# Fitting a minibinder to a MarR family regulator

The surface covered by this minibinder is a cluster of helices and a loop on a MarR family DNA-binding transcriptional regulator from Thermomonosporaceae. It offers aromatic rings and small nonpolar side chains, along with threonines and charged groups.

Target sequence: MGNFGIDDLKLYGPMEEWPVGRLFAAASRLAGPVVWRIVEKHGISPAGYFLLRLLIVEDGLRPGEVAKRLHVTPATVTSVVDTLERNGHVRREPSYRDRRGVMLRITDSGRELLAEKAEPIGRDLGRLYDVADPEDVEAVRRFLLRLIQRLENYPHDNDLHDDNDDDEEAEGDGA

Starting binder, 64 residues: SALERLRELLENGELTPEELHKIILDNPDVTVDEVMDVLDDFGLGGFPSYFAVKLAVEERDRRQ

Structure prediction before any mutation:
Amino acid sequence: MGNFGIDDLKLYGPMEEWPVGRLFAAASRLAGPVVWRIVEKHGISPAGYFLLRLLIVEDGLRPGEVAKRLHVTPATVTSVVDTLERNGHVRREPSYRDRRGVMLRITDSGRELLAEKAEPIGRDLGRLYDVADPEDVEAVRRFLLRLIQRLENYPHDNDLHDDNDDDEEAEGDGA
Amino acid sequence: SALERLRELLENGELTPEELHKIILDNPDVTVDEVMDVLDDFGLGGFPSYFAVKLAVEERDRRQ
């Protein structure tokens, strides 16, 4: 189950002694399959569910924009959209920006499906993360809010030029 | 192997959604967990990667 084994023991010791950032990454890695299973349990394809959730926030996206947001191929988006459209939850409309393209719109039926599913899924996800002792909840909330703010404000690649790996090839460096 | 190729692409900064999808479709024996473990080594073990990998594996398995 993941790579939490020998390398992490060598660097950090037992998991109880790992840095908080490493623990956060570990929890993140484990959460994906569990979230997927929780959504499936409620009788909706997770792919469809998360695509509809995207469209409720950003209606009228082109398939390529959806693919970028979801980190999948446009072909994968097309497959998921075909199913949602067949079921009446999404429709394709002509794009005013590109006369050959389409925009994806959530329908009233899609909004109703999300309204039906979002609350019970949200409750199960809430229970999944409800693991802190009561006296610790506010400290955990404060940590996460501060982390989110720091991540949202983190300098982009070009701001500090710290992400540029120097070309370490002996013969290729500007000479 | 599929996982060696995936690791090579990650090391070179050349992995794209299209390359990931192709690796999965071309390799019927590679599992979600195996792919995610390699991605996690490069900091890509979160849900966006899981979403992409799971969908590609499901597509592959439908074809077979």
């Amino acid at each position: 189950m993941g790579n939490f084994g020998i390398d992490d023991l060598k660097l950090y010791g037992p998991m109880e002694e790992w840095p908080v950032g490493r623990l956060f990454a570990a929890a993140s890695r484990l959460a994906g399959p569990v979230v997927w299973r929780i959504v499936e349990k409620h009788g909706i394809s997770p792919a469809g569910y998360f695509l509809l959730r995207l469209l409720i926030v950003e209606d009228g996206l082109r398939p390529g924009e959806v693919a970028k947001r979801l980190h999948v191929t446009p072909a994968t988006v097309t497959s998921v959209v075909d199913t949602l459209e067949r079921n009446g939850h999404v429709r394709r409309e002509p794009s005013y920006r590109d006369r050959r393209g389409v925009m994806l719109r959530i329908t009233d039926s899609g909004r109703e499906l999300l309204a039906e599913k979002a609350e019970p899924i949200g409750r199960d996800l809430g229970r999944l993360y409800d693991v802190a002792d009561p006296e610790d909840v506010e400290a955990v909330r404060r940590f996460l809010l501060r982390l989110i703010q720091r991540l949202e404000n983190y300098p982009h690649d070009n701001d500090l030029h710290d992400d540029n790996d120097d070309d370490e090839e002996a013969e290729g460096d500007g000479a | 192997s599929a996982l060696e190729r995936l690791r090579e692409l990650l090391e070179n900064g050349e992995l794209t959604p299209e390359e990931l999808h192709k690796i999965i479709l071309d390799n019927p024996d590679v599992t979600v967990d195996e792919v995610m473990d390699v991605l996690d080594d490069f900091g890509l073990g979160g849900f966006p990667s899981y979403f992409a990998v799971k969908l590609a594996v499901e597509e592959r398995d439908r074809r077979q």

Nothing here is measured: the structures are computed, and each change in binding reflects how a structure prediction model rates the variant's interface. Replacements are always in the binder, and each variant is made from and compared with the template, the best design so far.

## 1. E18V/A52S

Binder Glu18, in helix 2, rests against target Thr73, while Ala52, in helix 4, grazes target His71 and Val72. What does E18V/A52S do?

The variant is predicted to bind far worse, with no reliable placement on the target. Valine may fit poorly, or serine may be too polar beside target Val72.

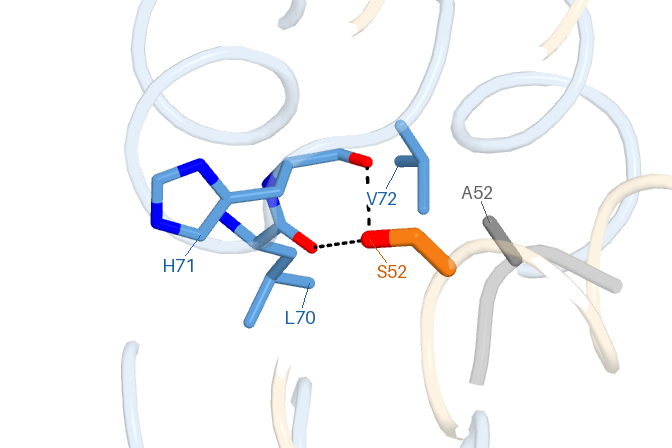
A52S near target Leu70, His71 and Val72, with the old side chain gray, the new one orange and target residues blue. In every panel, a dashed line is a polar contact in that particular model; the description keeps to bonds found in a majority of the models.

## 2. D41G/Y50L/K54R/R62M

Binder Tyr50 lies across target Gly32, Pro33 and Trp36, and Lys54 also meets that tryptophan. Asp41 and Arg62 only brush the target. How does D41G/Y50L/K54R/R62M fare?

It underperforms badly in silico, leaving the binder's position uncertain. Losing the flat tyrosine ring is a plausible cause, though no replacement is isolated.

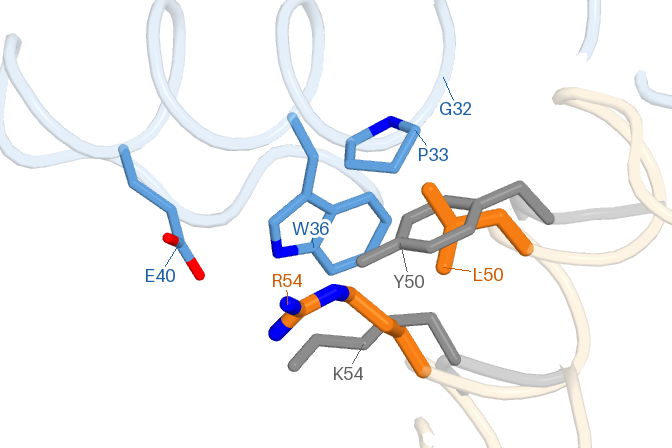
Y50L and K54R with target Gly32, Pro33, Trp36 and Glu40.

## 3. H21K

Binder His21, in helix 2, leans on target Thr73. What follows from H21K?

The modelled interaction gets weaker. Lysine keeps that contact and adds hydrogen bonds to target Thr73 and Thr76, so the contacts do not explain the decline.

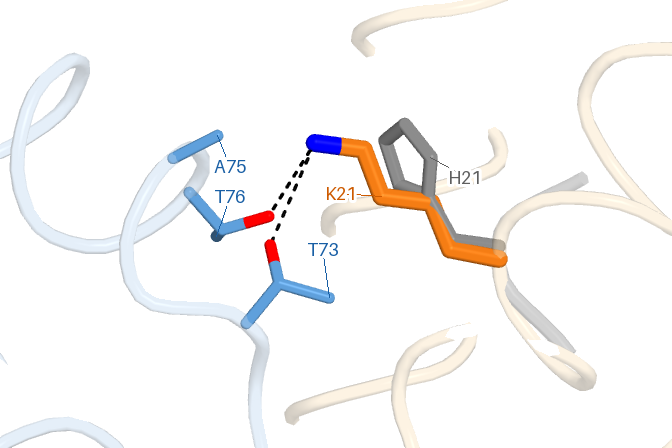
H21K beside target Thr73, Ala75 and Thr76.

## 4. P17L/G45W/P48S/L55D

Binder Pro17 touches target His71 and Val72, and Pro48 touches the same histidine. Gly45, in a loop, skims target Ser28 and Arg29, while Leu55 contacts target Trp36, Ala47 and Thr76. What is the effect of P17L/G45W/P48S/L55D?

The predicted effect is strongly negative, and no dependable complex emerges. A charge in leucine's largely nonpolar site and bulk in the loop could each contribute.

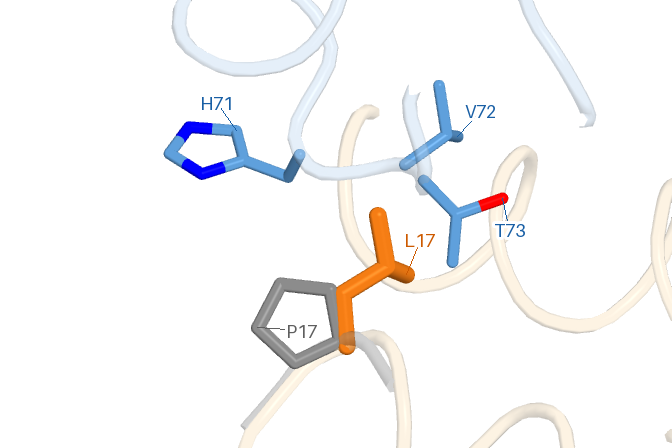
P17L, overlaid on the template's pose, with target His71, Val72 and Thr73.

## 5. G45Q/G46R/F47M/E58Y

Binder Gly45 and Gly46 pass lightly by target Ser28. Phe47, in helix 4, nestles among target Gly32, Val35, Trp36 and Phe50, and Glu58 sits near the like-charged target Glu40. How does G45Q/G46R/F47M/E58Y compare?

It is predicted to bind much more weakly, with no clear docking arrangement. Losing the ring and the loop glycines may outweigh any relief of charge repulsion.

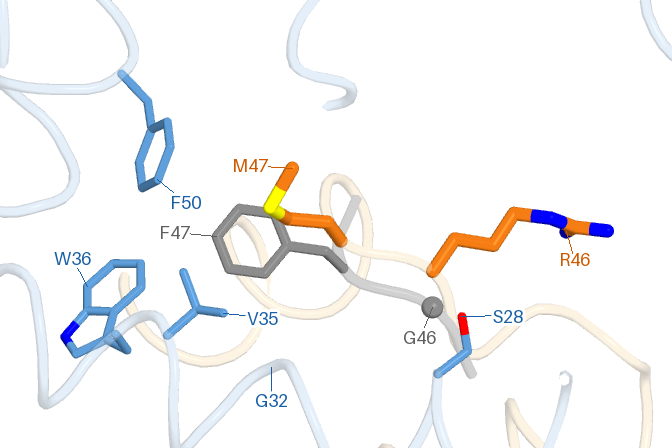
F47M and G46R, overlaid on the template's pose, with target Ser28, Gly32, Val35, Trp36 and Phe50.

## 6. F47L

What happens with F47L alone, at the binder ring that meets target Gly32, Val35, Trp36 and Phe50?

The modelled interaction gets far weaker, and the pose becomes unreliable. Leucine is still hydrophobic, so this aromatic-lined site probably needs phenylalanine's size or flat shape.

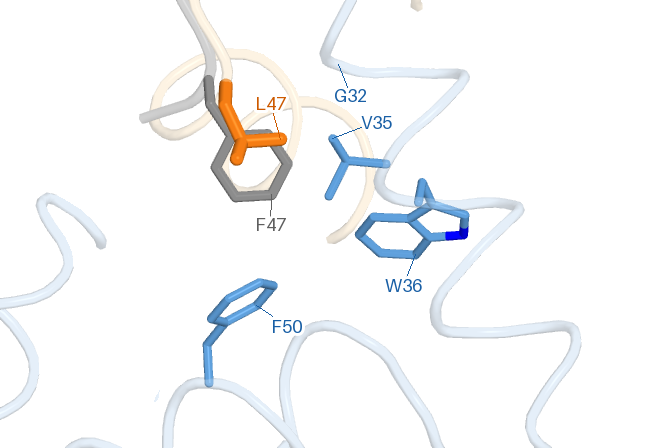
F47L among target Gly32, Val35, Trp36 and Phe50.

## 7. D40Y/Y50F/F51Y/L55G

Binder Asp40, in helix 3, lies against target Arg29. Phe51 is surrounded by target Trp36, Ala47, Phe50, Leu70 and Val72, while binder Tyr50 and Leu55 also touch that tryptophan. What comes of D40Y/Y50F/F51Y/L55G?

The variant underperforms by a wide margin in silico and finds no settled position. Both helix 4 rings survive, but a hydroxyl at 51 may suit its nonpolar pocket poorly, and glycine at 55 may loosen the helix.

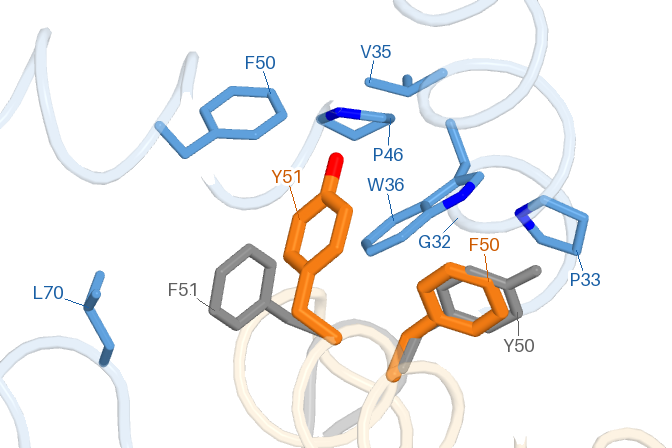
F51Y and Y50F, overlaid on the template's pose, with target residues including Gly32, Pro33, Trp36, Phe50 and Leu70.

## 8. L44R/L55V

Binder Leu44, in the loop, has no lasting target contact, whereas Leu55 reaches target Trp36, Ala47 and Thr76. How does L44R/L55V perform?

It is predicted to bind better and becomes the template. Val55 keeps only the threonine contact, Arg44 makes no steady one, and binder Pro48 leaves target His71. These losses do not account for the gain, and neither replacement can be credited alone.

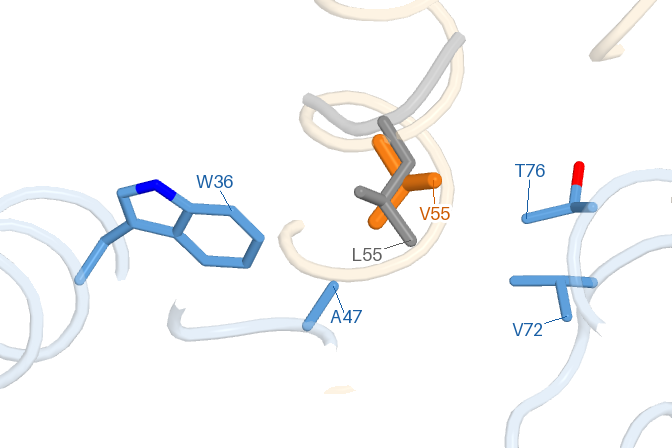
L55V with target Trp36, Ala47, Val72 and Thr76.

## 9. D40N/K54R/E58Y/R62N

Binder Asp40 meets target Arg29, Lys54 meets target Trp36, Glu58 is near target Glu40, and Arg62 skims target Ser79. What does D40N/K54R/E58Y/R62N bring?

The predicted effect is sharply negative, without a trustworthy pose. Tyrosine at 58 might crowd its neighbours, but the cause is unresolved.

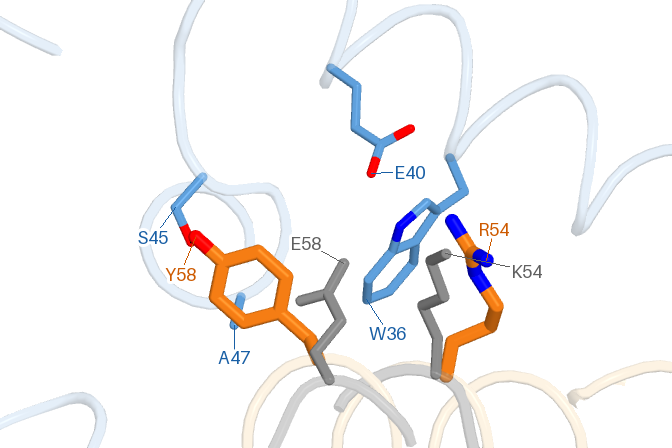
K54R and E58Y near target Trp36, Glu40, Ser45 and Ala47.

## 10. L25M

Binder Leu25, in helix 2, makes no persistent contact with the target. What is the result of L25M?

The variant outperforms the template in silico and takes its place. Met25 has no steady target contact either, so the benefit may be indirect, perhaps through the packing of the binder's own helices.

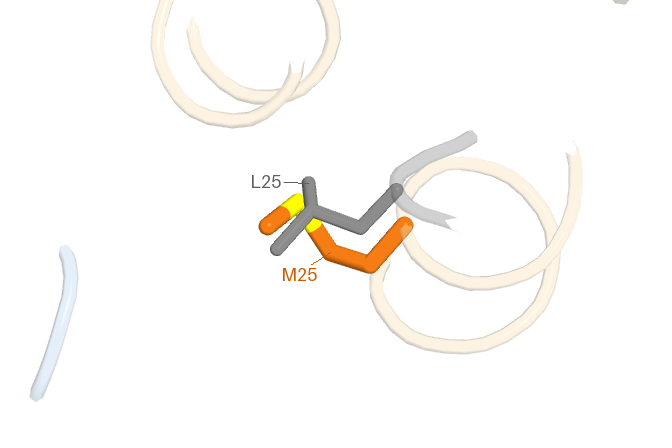
L25M, with no target residue close enough to be drawn.

## 11. D37G/F51M/E58R/E59G

Binder Asp37 forms a salt bridge with target Arg29, and Phe51 fills its nonpolar pocket. In this template, Glu58 touches target Trp36 near Glu40, and binder Glu59 hydrogen-bonds to target Thr76. How does D37G/F51M/E58R/E59G fare?

It is predicted to bind far worse, and its placement is uncertain. Arginine could complement target Glu40, but the accompanying loss of a ring and of polar partners probably costs more.

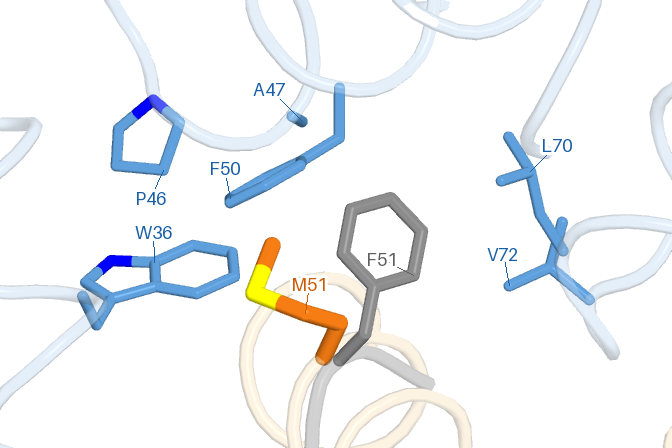
F51M, overlaid on the template's pose, with target Trp36, Pro46, Ala47, Phe50, Leu70 and Val72.

## 12. G45K

Binder Gly45 makes only glancing contact with target Ser28 and Arg29. What does G45K do?

The modelled interaction gets much weaker, with no convincing complex. Tryptophan and glutamine here also belonged to variants that fared poorly, suggesting that the loop needs glycine's small size or backbone freedom. Lysine may additionally repel target Arg29.

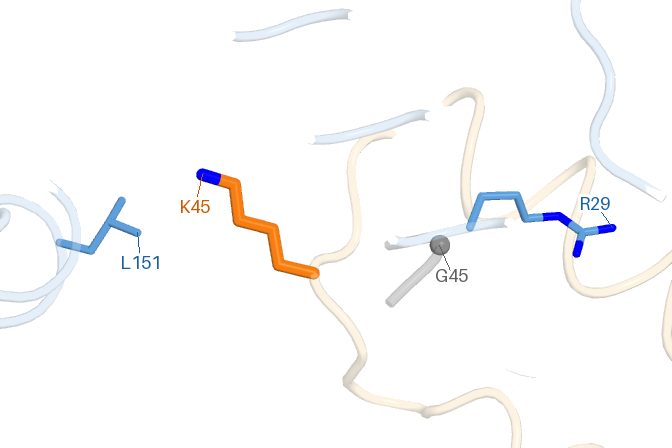
G45K, overlaid on the template's pose, with target Arg29 and Leu151.

## 13. D37E/D40S/Y50R/R62P

Binder Asp37 and Asp40 engage target Arg29, Tyr50 covers target Gly32, Pro33 and Trp36, and Arg62 grazes target Ser79. What follows from D37E/D40S/Y50R/R62P?

The variant underperforms heavily in silico and cannot be reliably placed. Glutamate preserves the charge at 37, but arginine may cover tyrosine's nonpolar patch poorly, and proline may disturb the end of helix 4.

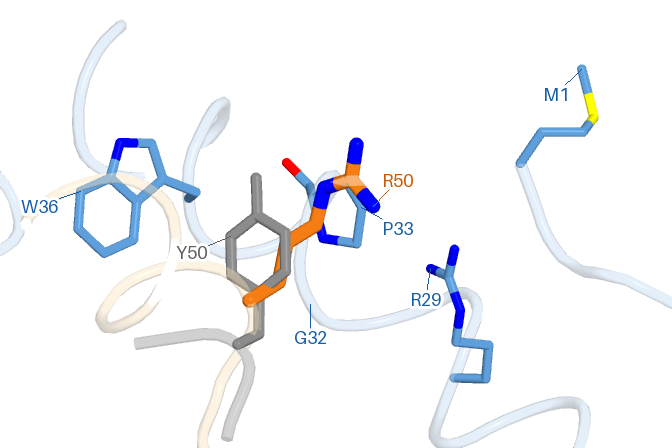
Y50R, overlaid on the template's pose, with target Met1, Arg29, Gly32, Pro33 and Trp36.

## 14. H21E/D40A/S49G/K54R

Binder His21 touches target Thr73, Asp40 touches target Arg29, and Lys54 touches target Trp36. Ser49, in helix 4, has no regular partner on the target. How does H21E/D40A/S49G/K54R compare?

It is predicted to bind more tightly and becomes the template. The old contacts persist, while Glu21 adds hydrogen bonds to target Thr73 and Thr76, and Arg54 adds a salt bridge to target Glu40. Gly49 still has no steady contact. Elsewhere, binder Glu59 gains a hydrogen bond to target Ser79, and Val55 loses a contact with target Trp36 that it had in the previous template.

The new polar pairings may help, but none is isolated. Lysine at 21 bonded to the same threonines without benefit, and K54R also appeared in poorly performing variants 2 and 9.

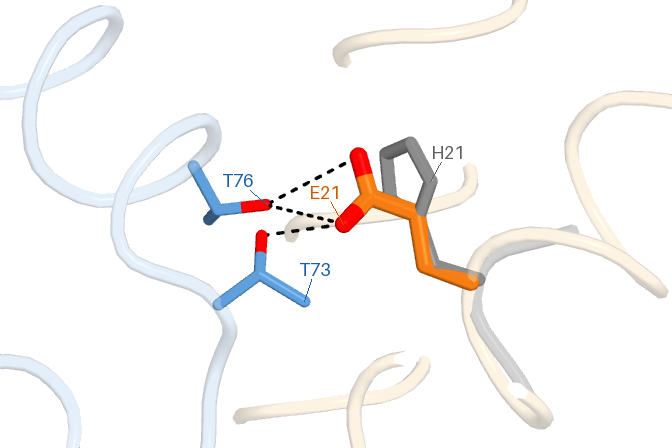
H21E beside target Thr73 and Thr76.

## 15. R54N

Binder Arg54 lies against target Trp36 and pairs with target Glu40. What is the effect of R54N?

The variant is predicted to bind worse. Asparagine still touches the tryptophan, but it is short and uncharged, and the missing salt bridge probably explains the decline.

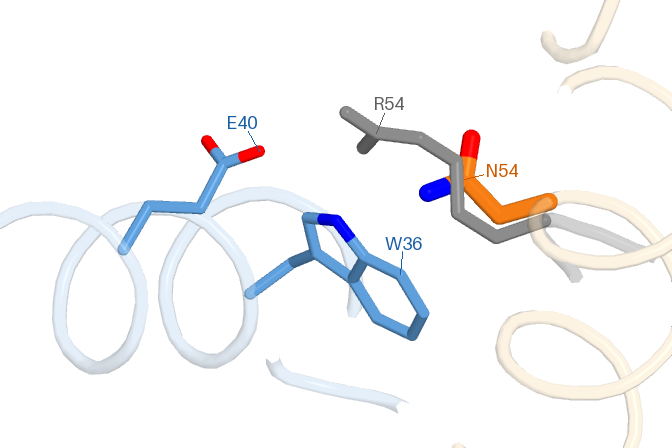
R54N with target Trp36 and Glu40.

## 16. E21L/Y50M

Binder Glu21 hydrogen-bonds to target Thr73 and Thr76, and Tyr50 rests on target Gly32, Pro33 and Trp36. What comes of E21L/Y50M?

The predicted effect is strongly negative, leaving no credible pose. Leucine's side chain cannot hydrogen-bond and methionine lacks a broad ring, so either could be responsible.

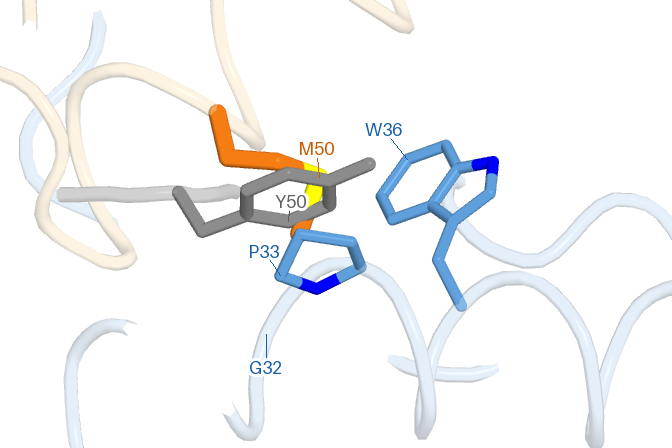
Y50M with target Gly32, Pro33 and Trp36.

## 17. F47L/Y50A

Binder Phe47 and Tyr50 both contact target Gly32 and Trp36. How does F47L/Y50A perform?

It is predicted to bind far more weakly, with its position unresolved. F47L alone had a similar effect on an earlier template, so this says little about alanine at 50.

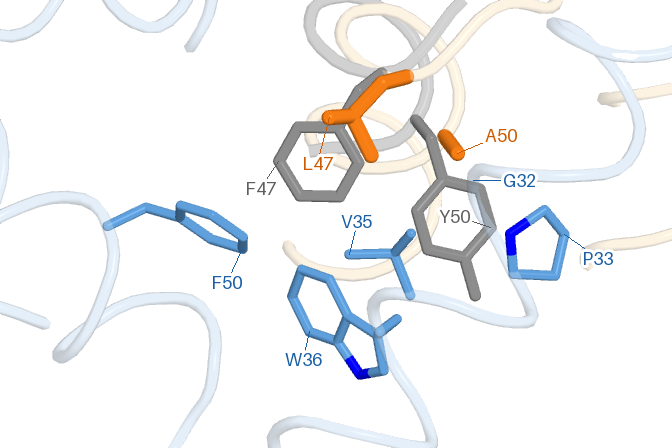
F47L and Y50A with target Gly32, Pro33, Val35, Trp36 and Phe50.

## 18. R54I

What happens when R54I replaces the binder arginine that spans target Trp36 and Glu40?

The modelled interaction gets much weaker. Isoleucine keeps the tryptophan contact but loses the salt bridge, and binder Asp33 and Met36 let go of target Arg29. The branched side chain may shift the whole binder, which would explain a larger penalty than asparagine's.

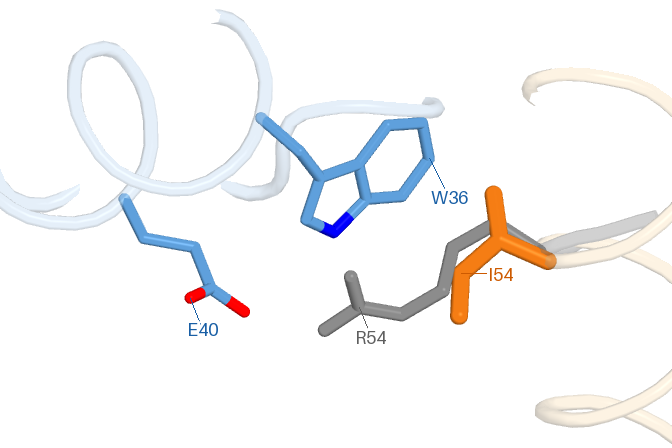
R54I with target Trp36 and Glu40.

## What the target asks of a binder

Variant 14 is the best design overall, carrying H21E/L25M/D40A/L44R/S49G/K54R/L55V. It is predicted to bind far better than the starting design, with a confidently modelled interface.

Final sequence: SALERLRELLENGELTPEELEKIIMDNPDVTVDEVMDVLADFGRGGFPGYFAVRVAVEERDRRQ

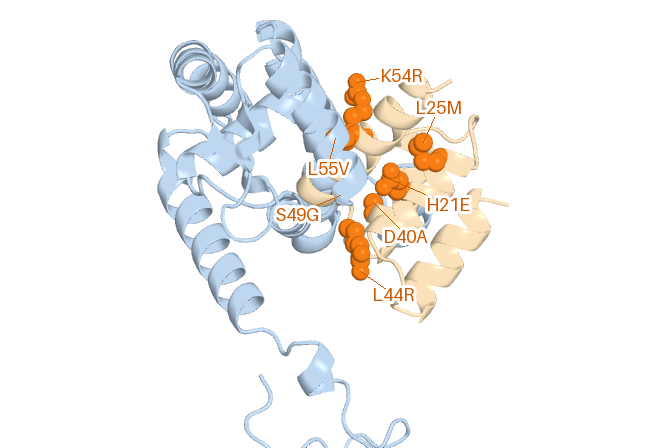
The whole final complex, with the target pale blue, the binder pale orange and side chains that differ from the start as orange spheres.

The predictions favor aromatic side chains on binder helix 4, where Phe47, Tyr50 and Phe51 cover the nonpolar surface around target Trp36. The evidence is firmest for Phe47, since the other two were changed only in combinations. At binder position 54, they favor a long, positive side chain that touches target Trp36 and reaches target Glu40.

Around this core, binder Asp33 and Asp37 supply negative charge to target Arg29, which binder Met36 and Ala40 also touch. Binder Pro17, Glu18, Glu21 and Val55 cover the stretch from target His71 to Thr76, and binder Glu59 hydrogen-bonds to target Ser79. Methionine is favored over leucine at binder position 25 despite having no steady target contact.

The predictions argue against leucine at binder position 47, lysine at 21, and asparagine or isoleucine at 54. They also favor keeping binder Gly45, whose light contact conceals how sensitive that position appears to be.